# A nanobody against a FeoC domain-containing protein

The target is the transcriptional regulator HTH-type FeoC domain-containing protein from unclassified Desulfobulbaceae.

Target sequence: MCRSDNIQHVLKILAKNAVDSIRPDLMESVDIADKLNISLAETKQLLWGMRGMGIIECSMEVDYSLITQQGFKQMSC

Starting nanobody, numbered sequentially along the chain: QVQLVESGGGLVQAGASLRLSCAASGSLLNAGPSKMGWYRQAPGKQRELVAAINFYLDVTNYADSVKGRFTISRDRAKNMVYLQMNSLKPEDTAVYYCNFAIVINFRFSDSWGQGTQVTVSS

Backbone model:
């Protein structure tokens, strides 16, 4: 079953960054919020939930995130 | 504290092949998500990605200009990556740099080789 809405959008953003970026997998929450066009607070709440699902890893204050192998696999739909 | 040693560059004719090698050594090579690859810079141009392997996600990425002609591969036991460059063109002339990038505790770090010159004459 495919995920939709903001969770899937974040997975796409992080996966594209992990593949395309000269820097490795890491992405700042402010940049994710900008791409989602929602507040930073809403973004951090979303990312913390996604960390609980095991599809991303987040720093302690949810300033940085990276996609996990599980999250990367869940993009195929 | 990753050290990179590139080799395999040189002068070749158009249509020829070259194989670049990059050996990575040092501490913390396996301490987190990492990626290794080749970038190139021609005179008057910006450094551009050629090919990279994301070691954590196990995916490769190629610049459109080299797809079908260049192949990146690795030897996990030796901490080596290779770039097989076939059907070389004069526009492939550049200094080729090996890059190693890693995230440890959500902190980015990278290392670059000194570069190896590839020159393709017509």
């Amino acid at each position: 079953m495919c995920r939709s809405d903001n969770i899937q959008h974040v997975l796409k953003i992080l996966a594209k960054n992990a593949v395309d970026s000269i820097r490795p997998d890491l992405m700042e929450s402010v940049d994710i919020a900008d791409k989602l066009n929602i507040s930073l607070a809403e973004t951090k709440q979303l990312l913390w939930g996604m960390r609980g699902m095991g599809i991303i890893e987040c720093s302690m204050e949810v300033d940085y995130s990276l996609i996990t192998q599980q999250g990367f696999k869940q993009m195929s739909c | 504290q990753v050290q990179l040693v590139e080799s395999g560059g040189g002068l070749v004719q158009a249509g020829a092949s070259l194989r670049l090698s990059c050996a990575a050594s040092g501490s913390l090579l396996n301490a987190g998500p990492s990626k290794m690859g080749w970038y190139r810079q021609a005179p008057g141009k910006q450094r551009e990605l050629v090919a990279a392997i994301n070691f954590y996600l196990d995916v490769t990425n190629y610049a459109d200009s080299v797809k079908g002609r260049f192949t990146i591969s690795r030897d996990r036991a030796k901490n080596m990556v290779y770039l097989q460059m076939n059907s070389l063109k004069p526009e492939d002339t550049a200094v080729y740099y090996c890059n190693f990038a890693i995230v440890i505790n959500f902190r980015f770090s990278d290392s670059w080789g000194q570069g190896t010159q590839v020159t393709v004459s017509s």

All structures and binding outcomes here are computer predictions, not measurements.

## The CDR1 edge of the interface

Step 1 makes the substitution P33R in the binder's CDR1. In terms of predicted binding, it makes the binder superior to the starting sequence. Proline only grazes the target's D25 and L66. Arginine reaches farther, forming a salt bridge with the target's E57, lying against L66 and hydrogen bonding to the backbone of I67. The binder's Y56 also gains a hydrogen bond to the backbone of the target's Q69. A long side chain with a charged, hydrogen-donating tip seems to suit this mixed surface. P33R is carried forward into the parent sequence, the best design so far, on which each new step is built.

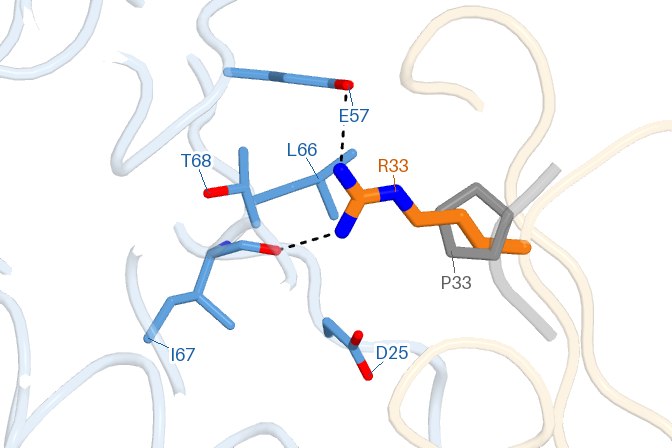
P33R beside the target's D25, E57, L66 and I67, with the old side chain in gray, the new one in orange and target residues in blue. These views use one predicted model apiece and draw its polar contacts as dashes; the text counts only contacts that most of the models share.

Step 2 tries R33K. The modelled variant binds the target worse than the parent sequence. Lysine keeps the salt bridge with the target's E57 and the packing on L66, but loses the hydrogen bond to the I67 backbone. The binder's Y56 also loses its packing and its newly gained hydrogen bond at the target's Q69. Positive charge alone is apparently not enough: arginine's broad guanidinium group can serve several partners more readily than lysine's amine can. R33 stays.

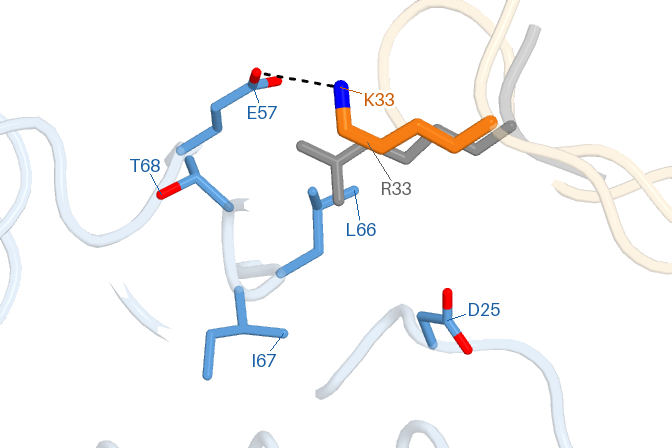
R33K with the target's D25, E57, L66 and I67.

## Where CDR2 and CDR3 meet the target's helices and strands

Step 3 places L57V in CDR2. Compared with the parent sequence, it is predicted to reduce affinity for the target. Leucine rests against Q69 and F72 on a target helix, whereas the shorter valine reaches only F72. Both are hydrophobic, so the difference likely lies in length and shape. L57 is kept.

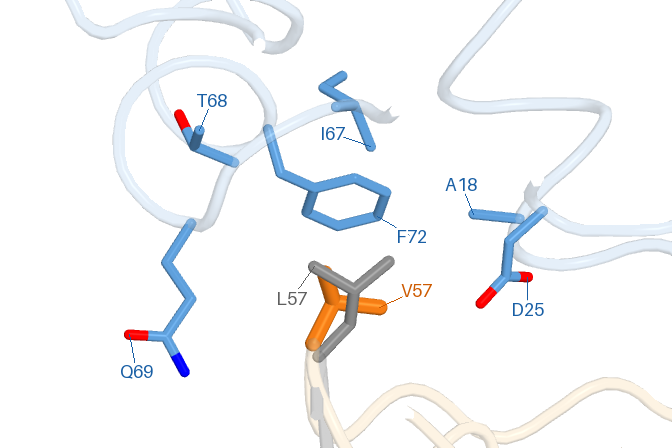
L57V with the target's I67, T68, Q69 and F72.

Step 4 makes F106S in CDR3. For this variant, predicted binding deteriorates sharply. The phenylalanine ring covers a broad patch of the target, made of L26, E57, C58, S59, Y64 and L66. Serine merely brushes L26 and S59. A small polar side chain cannot bury that much surface, which suggests that F106 is a major hydrophobic anchor. It remains in place.

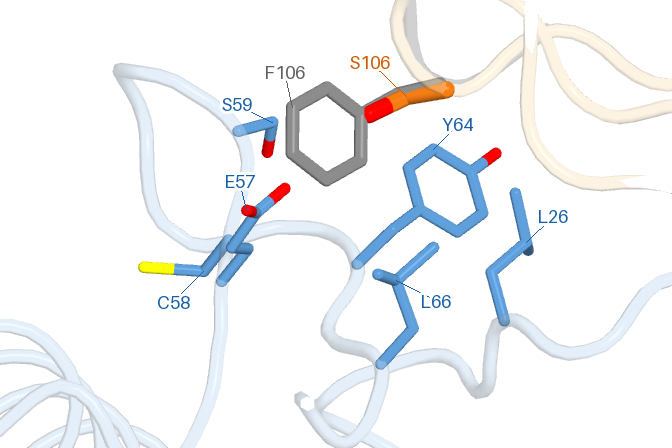
F106S with the target's L26, E57, C58, S59, Y64 and L66.

Step 5 introduces V103Y, also in CDR3. The substitution is predicted to be unfavorable for binding. Valine sits against the target's P24 and L26. Tyrosine keeps L26, packs against D25 and hydrogen bonds to the D25 backbone, but gives up P24. Elsewhere, the binder's N54 loses its hydrogen bond to the target's D25, and the binder's A101 comes away from P24. The bulky ring probably makes its own contacts at the expense of its neighbors' fit. V103 stays.

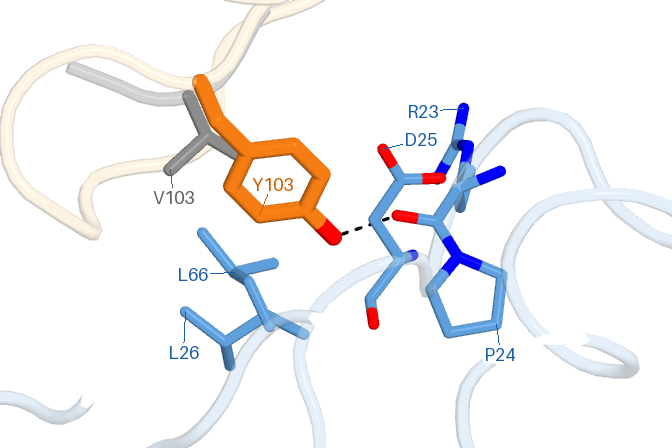
V103Y with the target's P24, D25, L26 and L66.

Step 6 combines Y56G, L57V and F106L. In terms of predicted binding, they make the binder far inferior to the parent sequence. The variant cannot be placed on the target with confidence, so its new contacts are unknown. Glycine removes the ring that lay on the target's T68 and Q69, valine shortens the side chain facing Q69 and F72, and leucine replaces the aromatic anchor near L26 and L66. Shrinking them together plausibly removes too much packing. L57V is already predicted to cost affinity alone, but the shares of the other two cannot be separated. None is adopted.

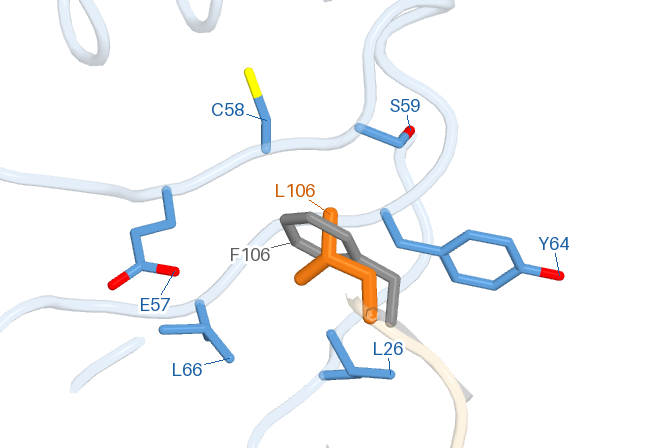
F106L, one of the substitutions in this step, with the target's L26, E57, C58, S59, Y64 and L66.

Step 7 tries F106W. The modelled variant binds the target about as well as the parent sequence. Tryptophan covers the same target patch as phenylalanine and extends to S65. Read alongside serine, this suggests that the site wants a large hydrophobic side chain, with little to gain beyond the size of phenylalanine. The parent sequence keeps F106.

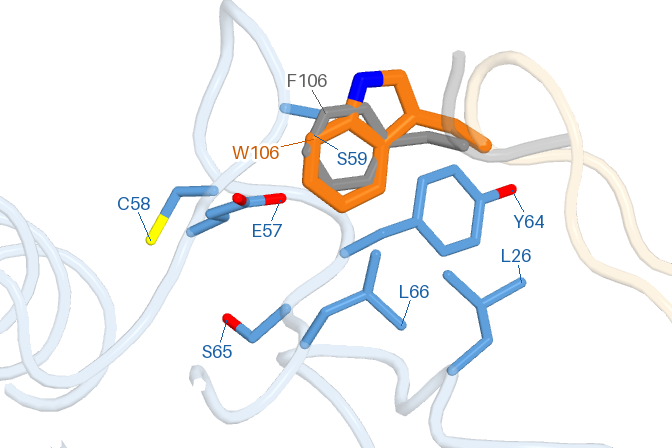
F106W with the target's L26, E57, C58, S59, Y64, S65 and L66.

Step 8 combines A52V and Y56F in CDR2 with F108D in CDR3. Compared with the parent sequence, the set is predicted to enhance affinity. A52 has no lasting contact with the target, while valine reaches the target's V19. F56 still lies on the target's T68 and Q69 and keeps the hydrogen bond from its own backbone to Q69, although the bond to the Q69 backbone goes. F108 packs against the target's R23 and P24, and the smaller aspartate keeps only P24.

The surrounding contacts shift too. The binder's K35 gains a hydrogen bond to the backbone of the target's N17, the binder's V59 meets the target's V19, and the binder's N61 hydrogen bonds to the target's D20. Meanwhile, the binder's R33 and F106 lose their contacts with the target's E57 and Y64, respectively. A closer fit along the target's N17 to D20 may outweigh the losses, but no single substitution can be credited. All three enter the parent sequence.

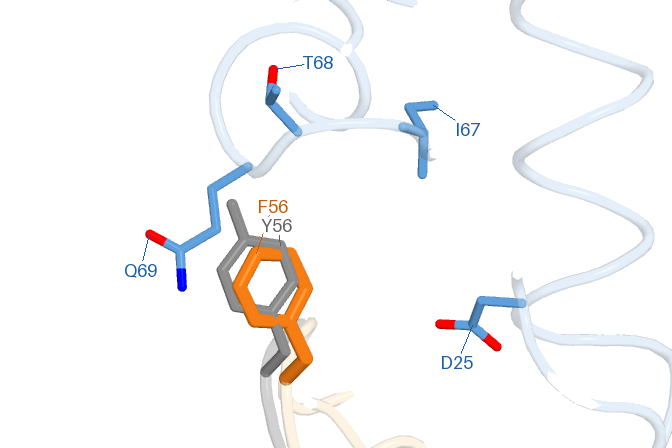
Y56F, one of the substitutions in this step, with the target's D25, I67, T68 and Q69.

## Along the target's stretch from N17 to L26

Step 9 makes N54V in CDR2. For this variant, predicted binding deteriorates greatly. Asparagine hydrogen bonds to both the backbone of the target's A18 and the target's D25. Valine has no polar group and simply rests against the target's V19. The binder's nearby F56 also loses its hold on the target's T68 and Q69. The amide therefore seems both to satisfy polar partners and to help position CDR2. N54 stays.

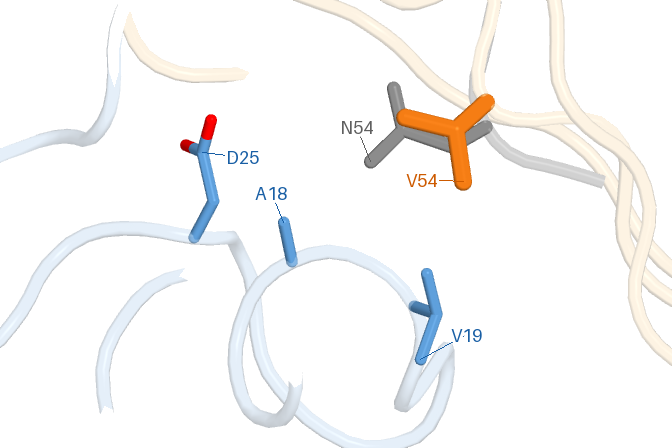
N54V with the target's A18, V19 and D25.

Step 10 introduces A101T in CDR3. It is predicted to be unfavorable for binding. Alanine touches the target's P24. Threonine keeps that contact, adds packing on R23 and hydrogen bonds to the I22 backbone, and the binder's V52 now meets the target's I22 as well. However, the binder's R33, which pairs with the target's D25 in the parent sequence, switches to E57. The added contacts do not explain the outcome, though the branched side chain may nudge the target loop and weaken the hold on D25. A101 is retained.

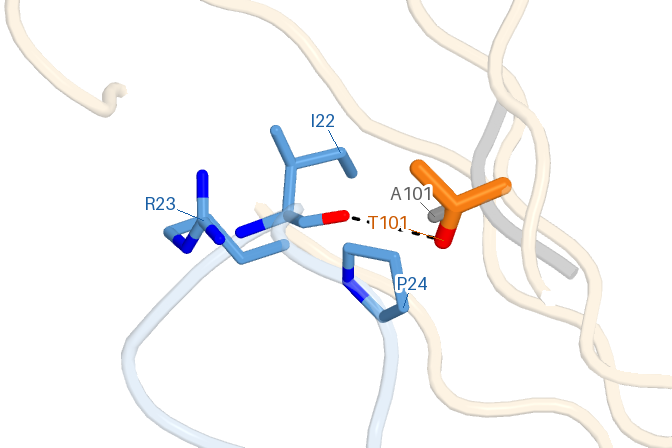
A101T with the target's I22, R23 and P24.

Step 11 tries S109T in CDR3. In terms of predicted binding, it leaves the binder on par with the parent sequence. Serine and threonine both only skim the target's P24, and the binder's V52 picks up a contact with the target's I22. An extra methyl group at the fringe of the interface seems to matter little. S109 stays.

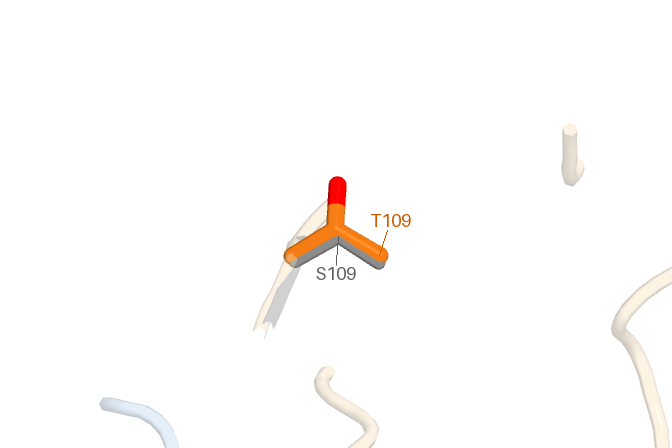
Close-up of S109T, with no target residue near enough to be drawn.

Step 12 makes V103M. The modelled variant binds the target much worse. Methionine touches the same target residues that valine now does, P24, L26 and L66, so the differences lie elsewhere. The binder's R33 and D110 gain salt bridges with the target's E57 and R23, respectively, and the binder's F106 regains the target's Y64. Against this, the binder's K35, N54 and N61 lose hydrogen bonds to the target's N17 backbone, D25 and V19 backbone, in that order. As with tyrosine, a larger side chain here seems to push the polar contacts out of alignment. V103 is kept.

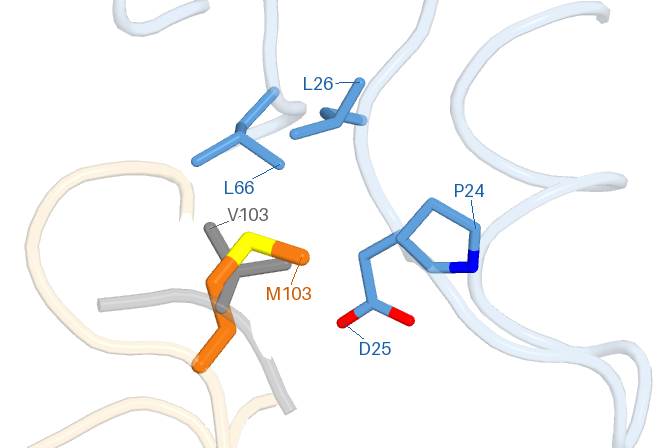
V103M with the target's P24, D25, L26 and L66.

Step 13 tries N54I. Compared with the parent sequence, it is predicted to reduce affinity steeply. Like valine, isoleucine trades the hydrogen bonds to the target's A18 and D25 for packing on V19. The binder's F56 leaves the target's T68 and gains a contact with D25. The binder's K35 loses both its bond to the target's N17 backbone and the salt bridge it makes with D25 in the parent sequence. Both branched hydrophobic replacements suggest that packing cannot stand in for the amide. N54 again stays.

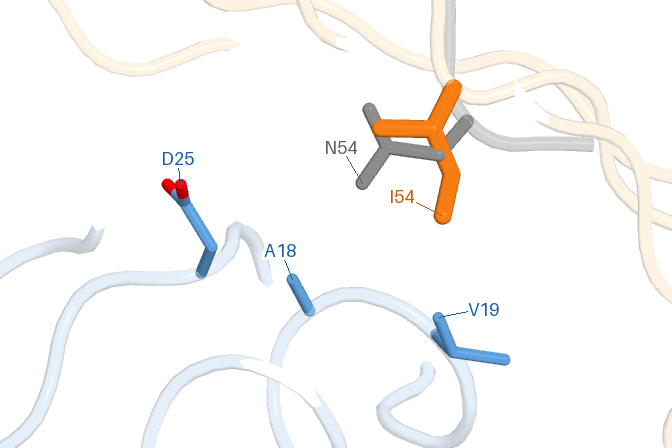
N54I with the target's A18, V19 and D25.

Step 14 places N99S at the base of CDR3. For this variant, predicted binding improves. Asparagine and serine both touch the target's I22. With serine, the binder's framework residue L49 gains packing on the target's S21, and the binder's D110 on the target's P24, while the binder's W112 leaves I22. The unchanged contact at position 99 does not account for the gain, but the smaller side chain may let the target loop settle more comfortably. N99S joins the parent sequence.

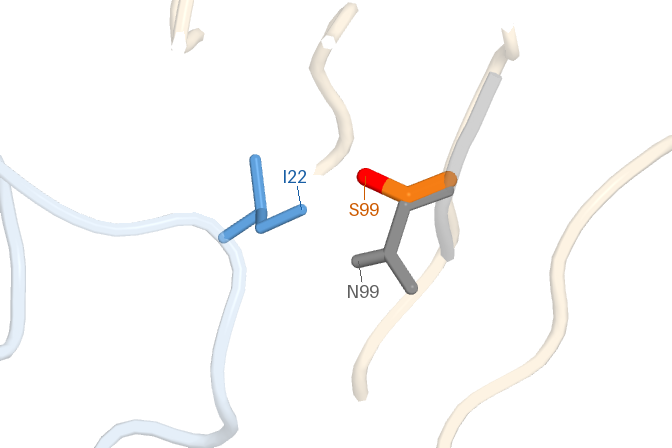
N99S with the target's I22.

Step 15 makes K35R in CDR1. It is predicted to be strongly unfavorable for binding. Lysine hydrogen bonds to the target backbone at N17, A18, S21 and R23, packs along I22 to P24 and forms a salt bridge with D25. Arginine keeps the backbone bonds and the P24 contact and adds packing on A18, but loses the salt bridge and the packing on I22 and R23.

The binder's N54 also lets go of the target's D25, and the binder's L49 leaves the target's D20 and S21. New links from the binder's R33 to the target's E57, and from the binder's Y39 to the target's I22 backbone, do not compensate. This enclosed site probably fits a compact amine better than a guanidinium group, the reverse of the preference at binder position 33. K35 stays.

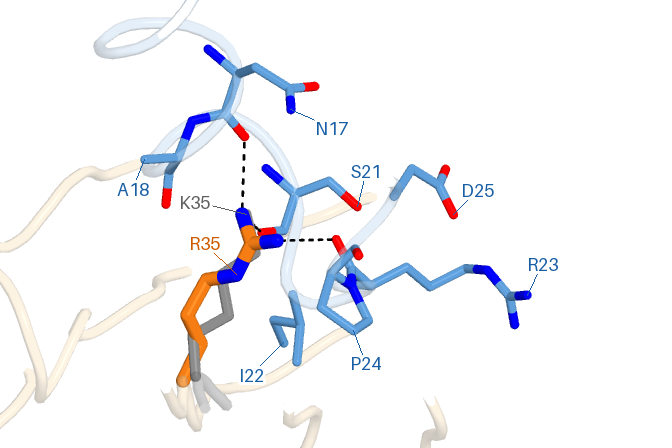
K35R with the target's N17, A18, S21, I22, R23, P24 and D25.

Step 16 introduces N61L in CDR2. In terms of predicted binding, it makes the binder inferior to the parent sequence. Asparagine lies against the target's V19 and hydrogen bonds to the V19 backbone and to D20. Leucine is similar in size and touches both residues, but can form neither bond. The binder's D110 also loses contact with the target's P24. Covering polar groups without giving them a partner is the likely cost, and N61 is retained.

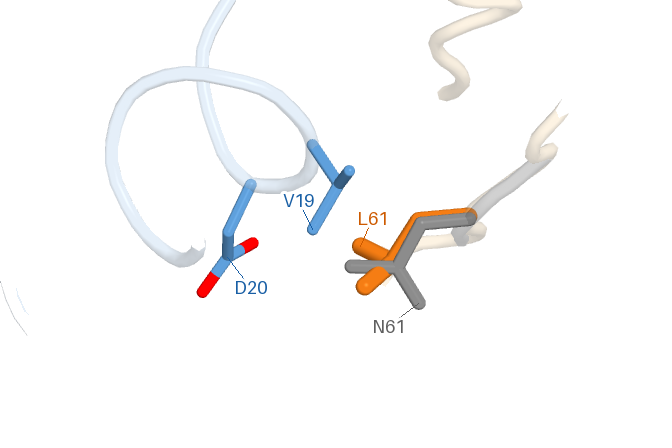
N61L with the target's V19 and D20.

Step 17 combines V52A and L57K in CDR2 with S109A in CDR3. The modelled variant binds the target far worse. No reliable bound arrangement emerges, so only the old contacts can guide us. V52A shortens a side chain that now rests on the target's S21, L57K puts a charge where leucine lay against the target's Q69 and F72, and S109A alters a residue that hardly reaches the target. Lost CDR2 packing is a plausible cause, but the substitutions cannot be judged separately. None is carried forward.

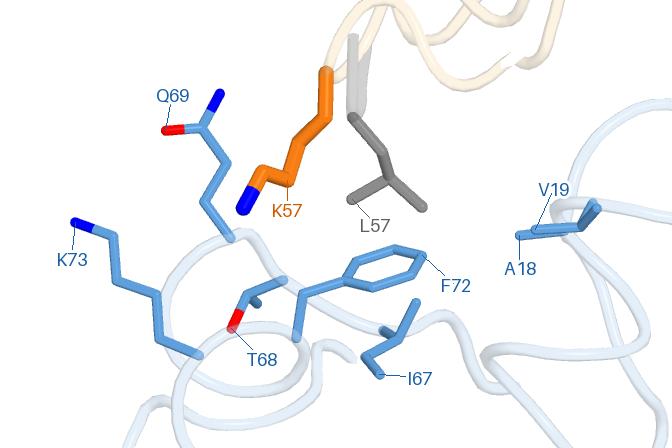
L57K, one of the substitutions in this step, with the target's Q69, F72 and K73.

## The interface as a whole

The best design overall is the one from step 14, carrying P33R, A52V, Y56F, N99S and F108D. It is predicted to bind far better than the starting nanobody, and its interface is modelled with confidence.

Its sequence: QVQLVESGGGLVQAGASLRLSCAASGSLLNAGRSKMGWYRQAPGKQRELVAVINFFLDVTNYADSVKGRFTISRDRAKNMVYLQMNSLKPEDTAVYYCSFAIVINFRDSDSWGQGTQVTVSS

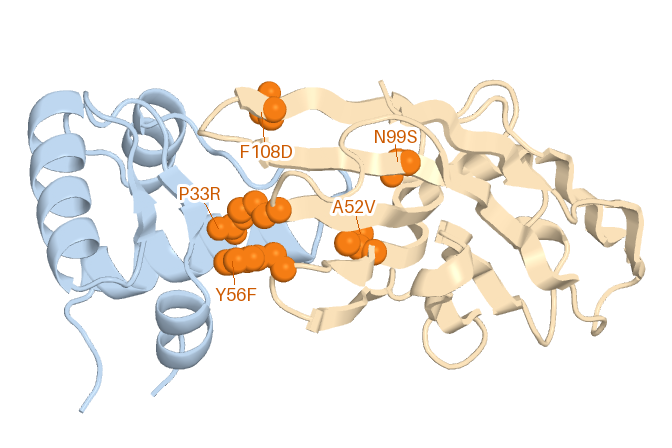
The whole final complex, with the target in pale blue, the binder in pale orange and the side chains that differ from the start as orange spheres.

The predictions favor a binder that holds the target's stretch from N17 to D25 with well-fitted polar groups. That means lysine at binder position 35 for the target backbone and D25, and asparagine at 54 and 61 for the target's A18, V19, D20 and D25. At binder position 33 they favor arginine, which reaches the target's I67 backbone and an acidic partner, D25 in the best design.

On either side, the predictions favor hydrophobic packing. A large aromatic residue at binder position 106, phenylalanine or tryptophan, covers the target patch around L26 and L66. Leucine at binder position 57 meets the target's Q69 and F72, with an aromatic ring at 56 lying on T68 and Q69. The binder's V52, F56 and D108 are supported only as a group.

Facing the target's I22 to L26, the predictions favor small side chains: serine at binder position 99, alanine at 101 and valine at 103. They argue against adding bulk there, shortening 57, stripping the ring from 106, making 54 or 61 hydrophobic, and exchanging lysine and arginine at 33 or 35. Above all, they discourage new contacts that come at the cost of the hold on the target's D25.